# Swaps in a nanobody against Bacteroides acyl carrier protein

The target is acyl carrier protein from Bacteroides.

Target sequence: MTDIKEFVTEYIQREYTVPEDVDIMTLNYIEAGYIDSMAFIQFISTIEDEYDIEFEVEDIENPKLRIVGKLIDFIQAKIDEQH

Starting nanobody, numbered sequentially along the chain: EVQLQASGGGLVQAGGSLRLSCAASGRDRRLFGSAWFRQAPGKEREFVTAIMSFGDITSYTDSVKGRFTISRDNAKNTVYLEMNSLKPEDTAVYYCATTNSKDPSLYYQEGVYNYWGQGTQVTVSS

Backbone model:
């Protein structure tokens, strides 16, 4: 399994990088334009495949998943409860 | 297990309107998409419209664009189809369906759907 922080931050920056003076862990990557709302579902599916976890509809609707650091914590929590 | 109840069909004159409802009961927390299909007498069932449970992603078959609107009320676990400017060729049994697929580009395919309602008849007279 790839490190969660490494996987998430590299995926978000696949087209352009976050400026060094921005704390990426607090970034709302949807509002900042790194992943549009249509691509978000594909991102979630990619995470599910990488870590062998499953998101529910309520998880995906949770605004916390739009924040890099919160998403990383959420992925770790899902791994812990499902593995 | 989920049961879908489609309702709201009826007989209406051309140019009229109807609102169909698809109420879901039971529990499946991974149903990301909902759709309406229709089957006219002697024809194969065809895709009409679909909606994803979040993100306001919708799609419509060309023949209904601008006349039909799909919407969802998450609190009521219900999907709606508002049909306006109805034509005789809209006459069909309308079926609602839900899918655990997170890929809306697949929503036009019957095979992607996990649960189906029994259908509601819509008849549009000339």

All structures and binding changes here are computational predictions, not experimental observations.

## Variant 1: F32->V and I57->L

Swapping F32->V in CDR1 and I57->L in CDR2 is expected to reduce affinity relative to the starting design. Nanobody F32 rests against target E56, V57 and I60, while nanobody I57 only grazes target M38. Valine may be too short to replace the ring, but the variant has no reliable modelled pose to confirm this.

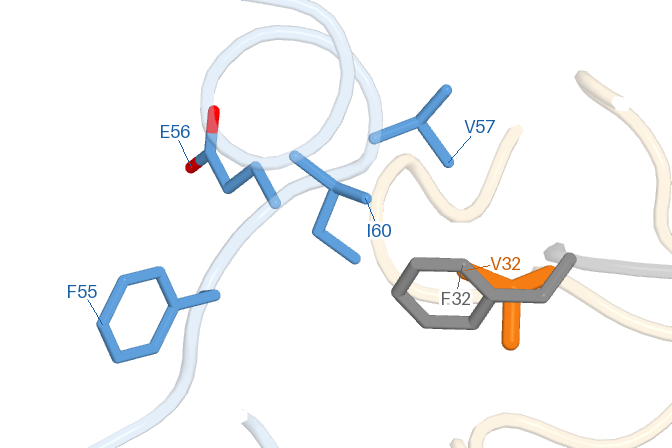
F32->V near target F55, E56, V57 and I60, with the old side chain gray, the new one orange and target residues blue. Each close-up shows one of several predicted models, with close polar atoms joined by dashes; the discussion ignores those that don't recur across predictions.

## Variant 2: G55->F

G55->F in CDR2 is predicted to boost binding. The glycine has no steady contact, whereas phenylalanine lies against target S37, F40 and R66. The ring probably helps by covering nonpolar surface that glycine leaves exposed. In CDR3, P104 also takes over from K102 in contacting target I41. This swap is carried forward.

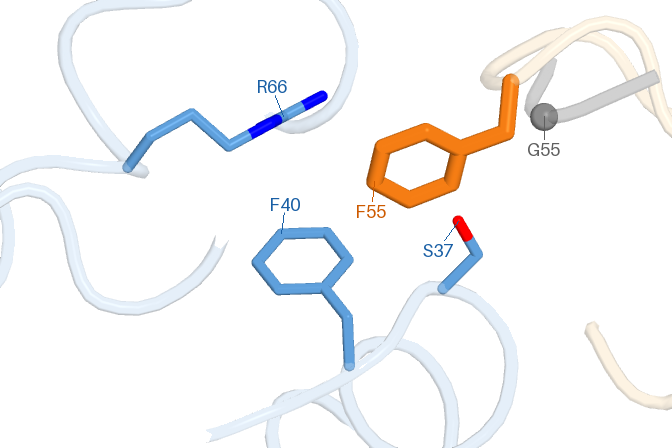
G55->F beside target S37, F40 and R66.

## Variant 3: R30->H, L31->Y and K102->M

Combining R30->H, L31->Y and K102->M brings a large predicted loss. Nanobody R30 forms salt bridges with target E48 and E54, and nanobody K102 also pairs with E48. Nanobody L31 just brushes target V57. The variant cannot be placed reliably, but removing two positive charges from an acidic patch is a plausible cause.

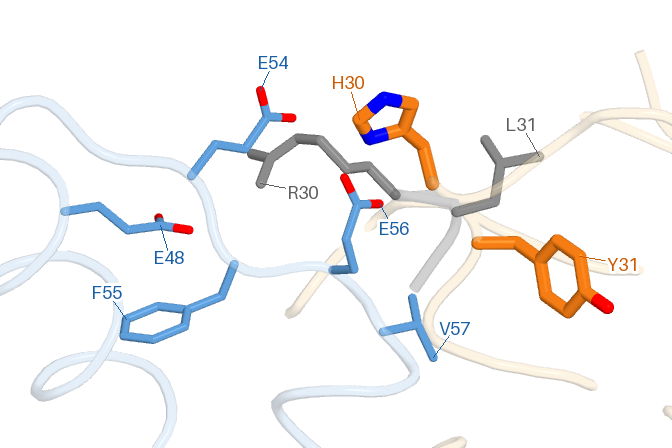
R30->H and L31->Y with target E48, E54, F55, E56 and V57.

## Variant 4: M52->G, D103->N and Q109->R

With M52->G, D103->N and Q109->R, the nanobody is predicted to bind far more tightly. Glycine gives up the methionine's contact with target I41, and nanobody positions 103 and 109 have no steady contact before or after.

Nanobody F54 now reaches target I44, so removing the methionine may let that ring settle deeper. The predicted gain comes even though nanobody P104 loses target M38 and nanobody D56 approaches the like-charged target E61. No single swap can be credited, and all three are kept.

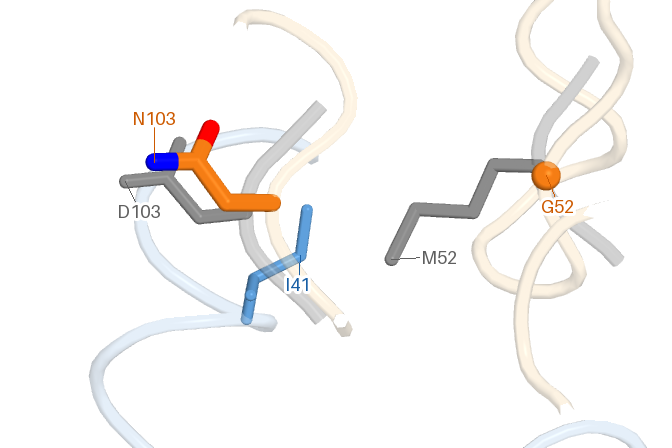
M52->G and D103->N, shown with target I41.

## Variant 5: R29->Q, F32->Y and S53->G

The set R29->Q, F32->Y and S53->G greatly underperforms the best design so far in silico. Glutamine cannot keep the salt bridge from nanobody R29 to target E56. Tyrosine adds a hydroxyl to a ring beside the nonpolar target V57 and I60, and glycine may loosen CDR2. With no dependable pose, any of these could be responsible.

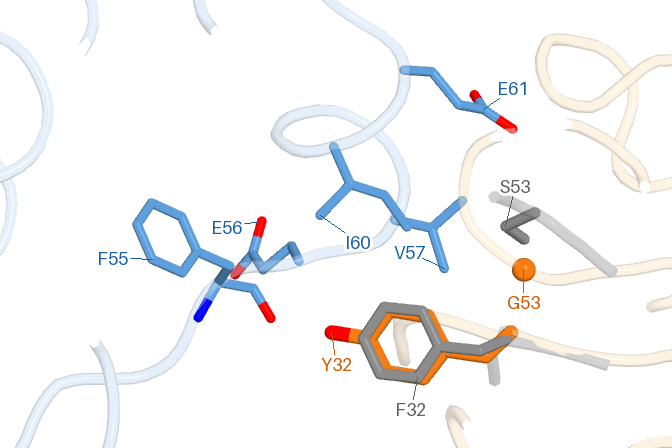
F32->Y and S53->G overlaid on the earlier design's pose, near target F55, E56, V57, I60 and E61.

## Variant 6: R30->G, F54->L and F55->I

Together, R30->G, F54->L and F55->I are predicted to diminish binding sharply. Beforehand, nanobody F54 covers target F40, I41, I44 and I60, and nanobody F55 covers target I30, S37, F40 and R66. Both rings disappear along with the salt bridges of nanobody R30. No clear pose emerges, and the effects cannot be separated.

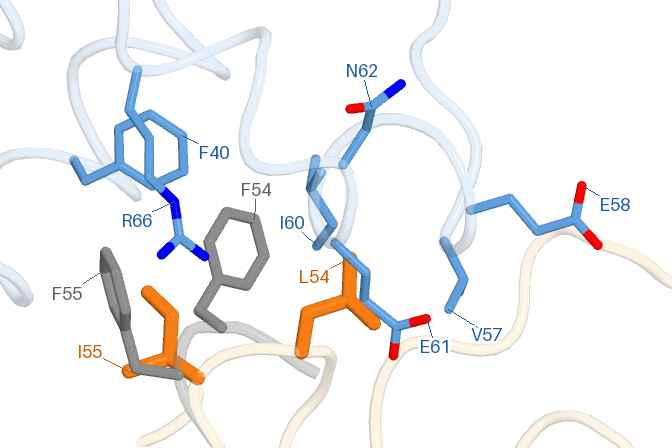
F54->L and F55->I overlaid on the earlier design's pose, near target F40, V57, I60, E61 and R66.

## Variant 7: N100->S and N103->D

N100->S and N103->D, the latter restoring the original aspartate, are expected to enhance affinity. Nanobody position 100 has no steady contact either way. Position 103 goes from none to a light touch on target M38, and nanobody P104 regains its packing against that methionine. A subtle shift of CDR3 could explain the result. Both swaps join the best design so far.

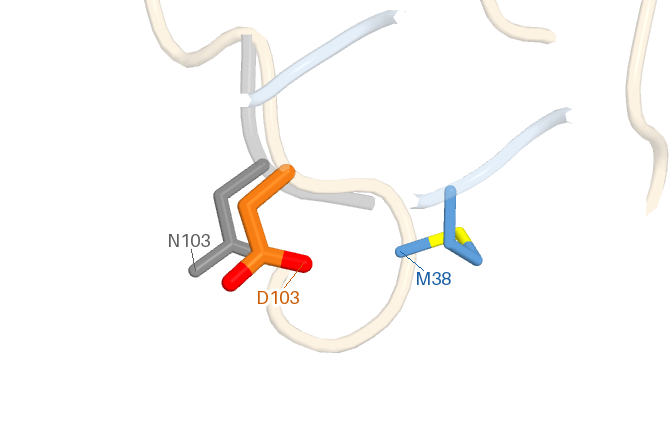
N103->D next to target M38.

## Variant 8: F55->D

F55->D produces a large predicted loss. Aspartate makes a hydrogen bond to target S37 and a salt bridge with target R66, but gives up the ring's packing, including that on target I30 and F40. Neighboring nanobody F54 also loses target I44 and I60 while gaining S37. The new polar contacts apparently cannot make up for the lost hydrophobic burial.

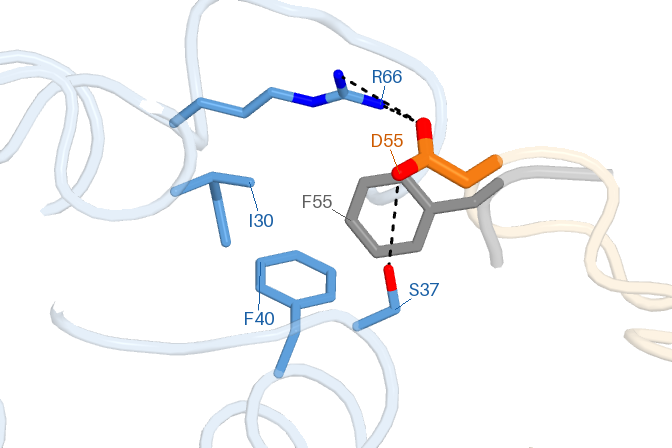
F55->D among target I30, S37, F40 and R66.

## Variant 9: G52->M, F55->G and S100->N

After the reversions G52->M, F55->G and S100->N, the nanobody is predicted to bind much more weakly. The ring against target I30, S37, F40 and R66 is gone, and the pose becomes uncertain. Only Q109->R still differs from the start, which suggests that it cannot sustain the earlier predicted gains alone.

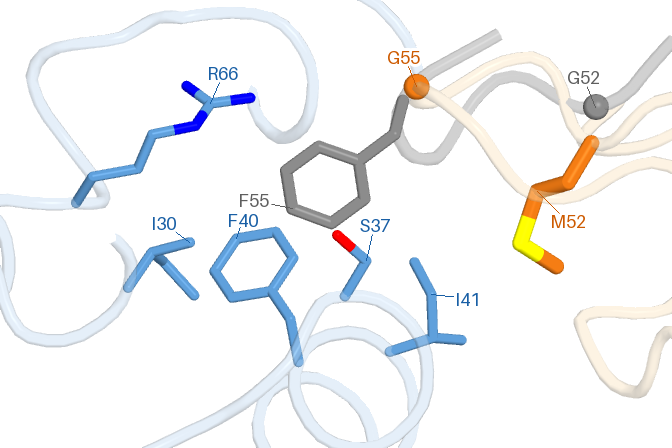
F55->G and G52->M with target I30, S37, F40, I41 and R66.

## Variant 10: S53->N

S53->N alone is expected to reduce affinity greatly. This CDR2 serine only skims target V57, I60 and E61, so lost contacts explain little. The larger asparagine may crowd the interface or distort the loop carrying nanobody F54 and F55, though there is no trustworthy pose to check.

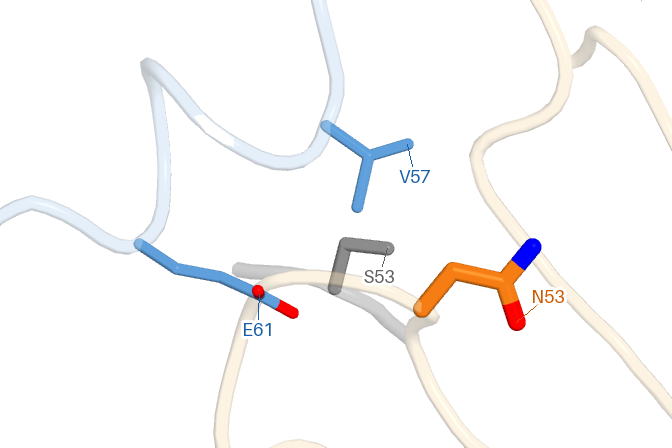
S53->N overlaid on the earlier design's pose, beside target V57 and E61.

## Variant 11: R30->K, F32->L and K102->D

A large predicted loss follows R30->K, F32->L and K102->D. Nanobody K102 lies against target I41 and pairs with target E48, so aspartate there would probably turn attraction into repulsion. The other swaps alter two well-connected CDR1 residues, and the unresolved pose leaves each one's share unknown.

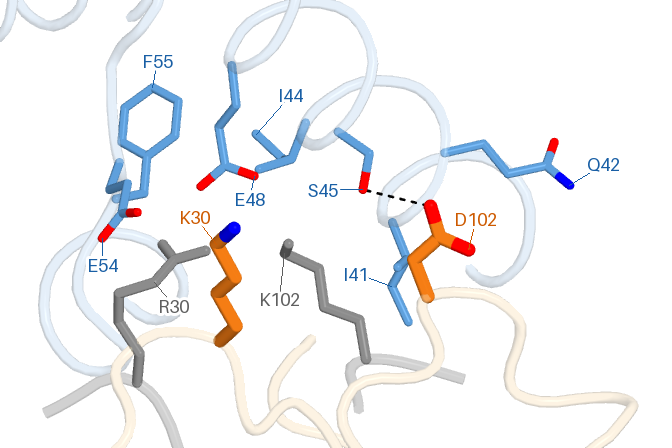
R30->K and K102->D near target I41, S45, E48, E54 and F55.

## Variant 12: F55->L

F55->L leaves predicted binding about unchanged. Leucine touches the same target residues as the ring: I30, S37, F40 and R66. Elsewhere, nanobody F32 loses target E56 and nanobody P104 loses target M38. This patch seems to need nonpolar bulk more than aromaticity. The best design so far keeps phenylalanine.

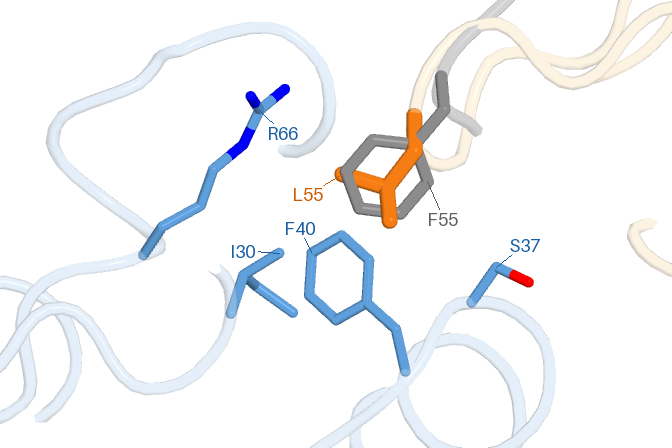
F55->L against target I30, S37, F40 and R66.

## Variant 13: F55->Y

F55->Y is predicted to diminish binding strongly. Tyrosine still meets target I30, S37 and R66 but loses F40, which both phenylalanine and leucine reach. Accommodating the hydroxyl may push the ring away from that hydrophobic partner.

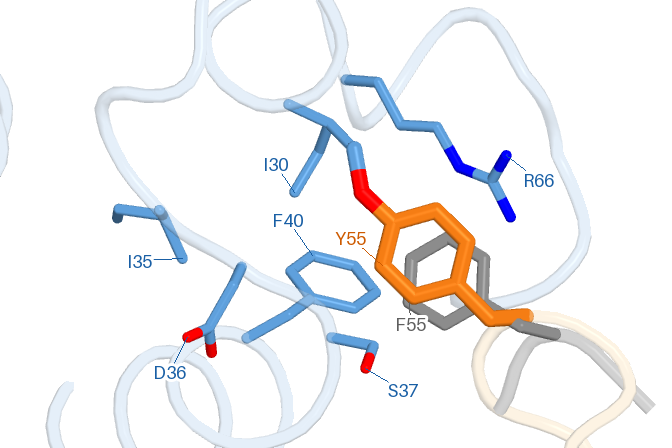
F55->Y with target I30, I35, D36, S37, F40 and R66.

## Variant 14: F32->L and F55->L

The pair F32->L and F55->L underperforms in silico by a wide margin, with no settled pose. Since leucine at nanobody position 55 is tolerated alone, suspicion falls on removing the F32 ring from target E56, V57 and I60.

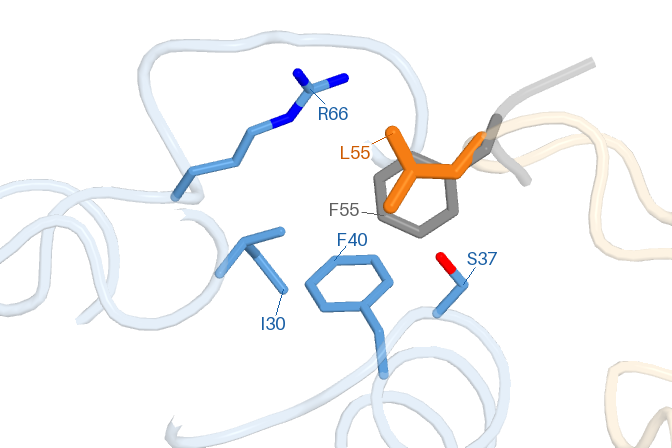
The F55->L swap of this pair, near target I30, S37, F40 and R66.

## Variant 15: R30->K and F55->Y

With R30->K and F55->Y, predicted binding is far weaker. Lysine keeps the charge but lacks arginine's broad, forked tip, which may be needed to span target E48 and E54. However, the pose is uncertain and F55->Y alone gives a large predicted loss, so this says little about lysine itself.

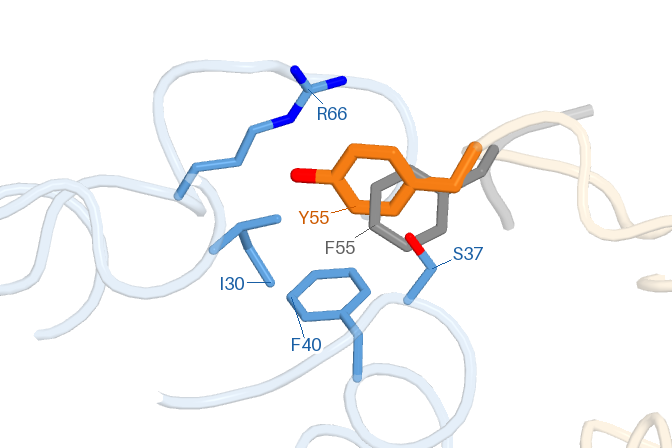
F55->Y beside target I30, S37, F40 and R66.

## Variant 16: F32->L

On its own, F32->L is expected to reduce affinity sharply, which could account for variant 14. The new contacts cannot be read reliably, but a flat ring apparently fits target E56, V57 and I60 better than a branched chain. The same swap is tolerated at nanobody position 55, so how conservative a change is depends on its site.

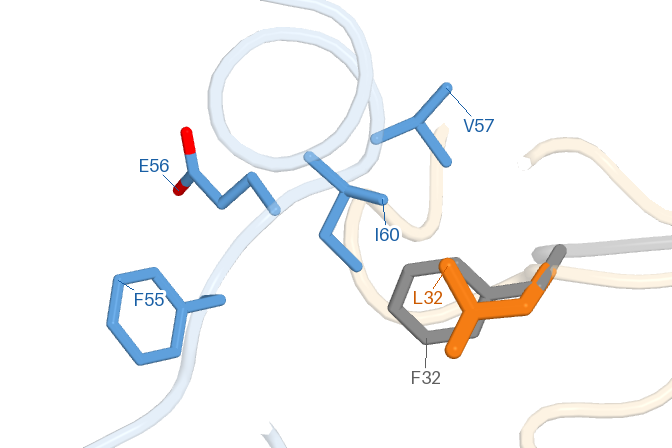
F32->L near target F55, E56, V57 and I60.

## Variant 17: R30->G

R30->G by itself gives a large predicted loss. The arginine bridges to target E48 and E54, rests on E54 and E56, and hydrogen-bonds to the backbone of target F55. Glycine has no side chain for such a network, and no convincing pose remains. Nanobody R30 thus looks like an anchor.

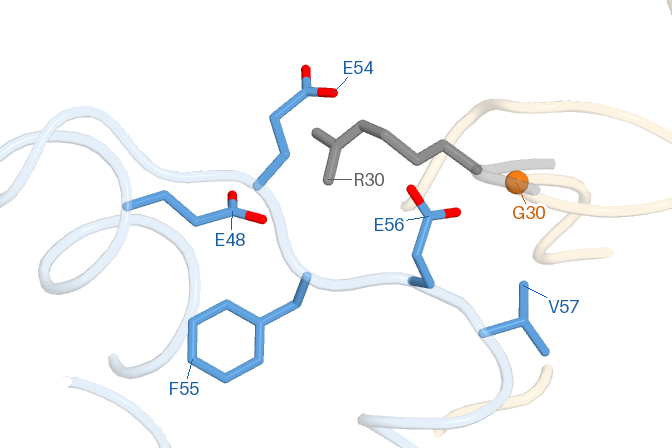
R30->G with target E48, E54, F55, E56 and V57.

## Variant 18: R29->H, S53->T and P104->T

R29->H, S53->T and P104->T are together predicted to diminish binding greatly. Histidine keeps the backbone hydrogen bond to target V57, touches target E56 and E58 and hydrogen-bonds to E58, but loses arginine's salt bridges to both. Nanobody T104 only grazes target M38 and I41, where proline packs.

There are additions too: nanobody T53 packs against target V57 and E61, and nanobody R27 pairs with target E58. The lost salt bridges and proline packing may outweigh these.

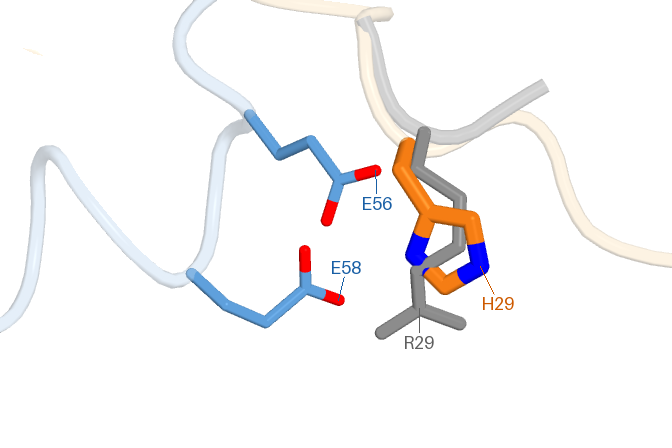
R29->H beside target E56 and E58.

## Variant 19: L31->I and K102->R

The variant with L31->I and K102->R is predicted to bind far more weakly. Nanobody L31 hardly meets target V57, while nanobody K102 contacts target I41 and E48. Both swaps preserve the general chemistry, and without a credible new pose, the contacts do not explain the result.

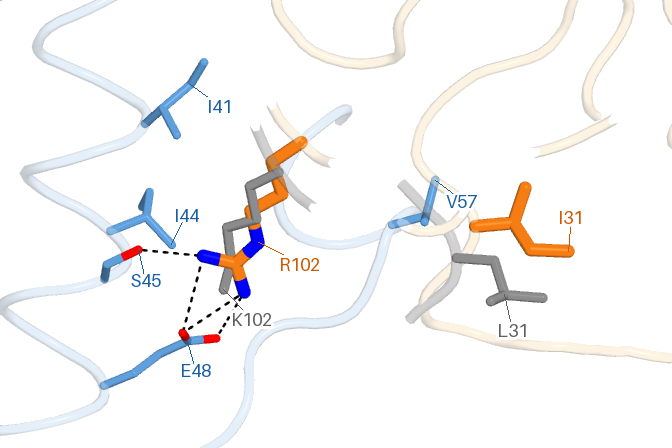
K102->R and L31->I with target I41, I44, S45, E48 and V57.

## Final design: M52->G, G55->F, N100->S and Q109->R

The overall best is variant 7. It has a confidently modelled interface and is predicted to bind far more tightly than the start.

Final sequence: EVQLQASGGGLVQAGGSLRLSCAASGRDRRLFGSAWFRQAPGKEREFVTAIGSFFDITSYTDSVKGRFTISRDNAKNTVYLEMNSLKPEDTAVYYCATTSSKDPSLYYREGVYNYWGQGTQVTVSS

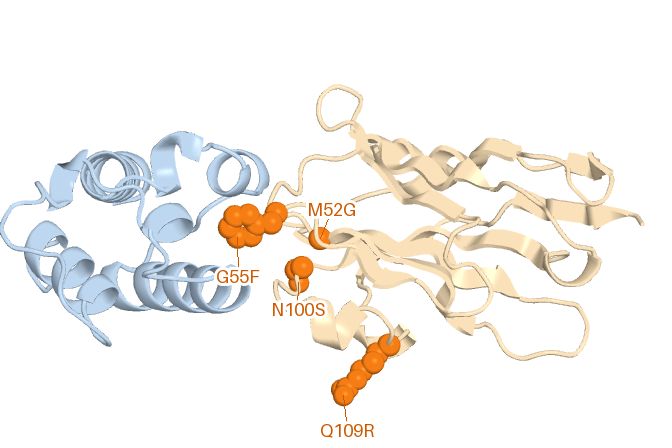
The final complex, with the target pale blue, the nanobody pale orange and side chains that differ from the start as orange spheres.

## What this target wants from a binder

The predictions favor positive side chains facing the target's glutamates: nanobody R29 for E56 and E58, R30 for E48 and E54, and K102 for E48. Framework R72 and N74 also engage target E61, though neither is varied.

They also favor well-fitted nonpolar side chains. Nanobody F32 covers target V57 and I60, nanobody F54 covers target F40, I41, I44 and I60, and nanobody P104 sits on target M38 and I41. Nanobody position 55 does best with phenylalanine or leucine, both reaching target F40. Small residues appear to suit nanobody positions 52 and 53, although the support for G52, like that for S100 and R109, comes only from combined swaps.

In the nanobody, the predictions argue against glycine at 30, leucine at 32, asparagine at 53, and glycine, aspartate or tyrosine at 55. Replacing R29, F54, K102 or P104 also looks risky, though each is changed only alongside other residues.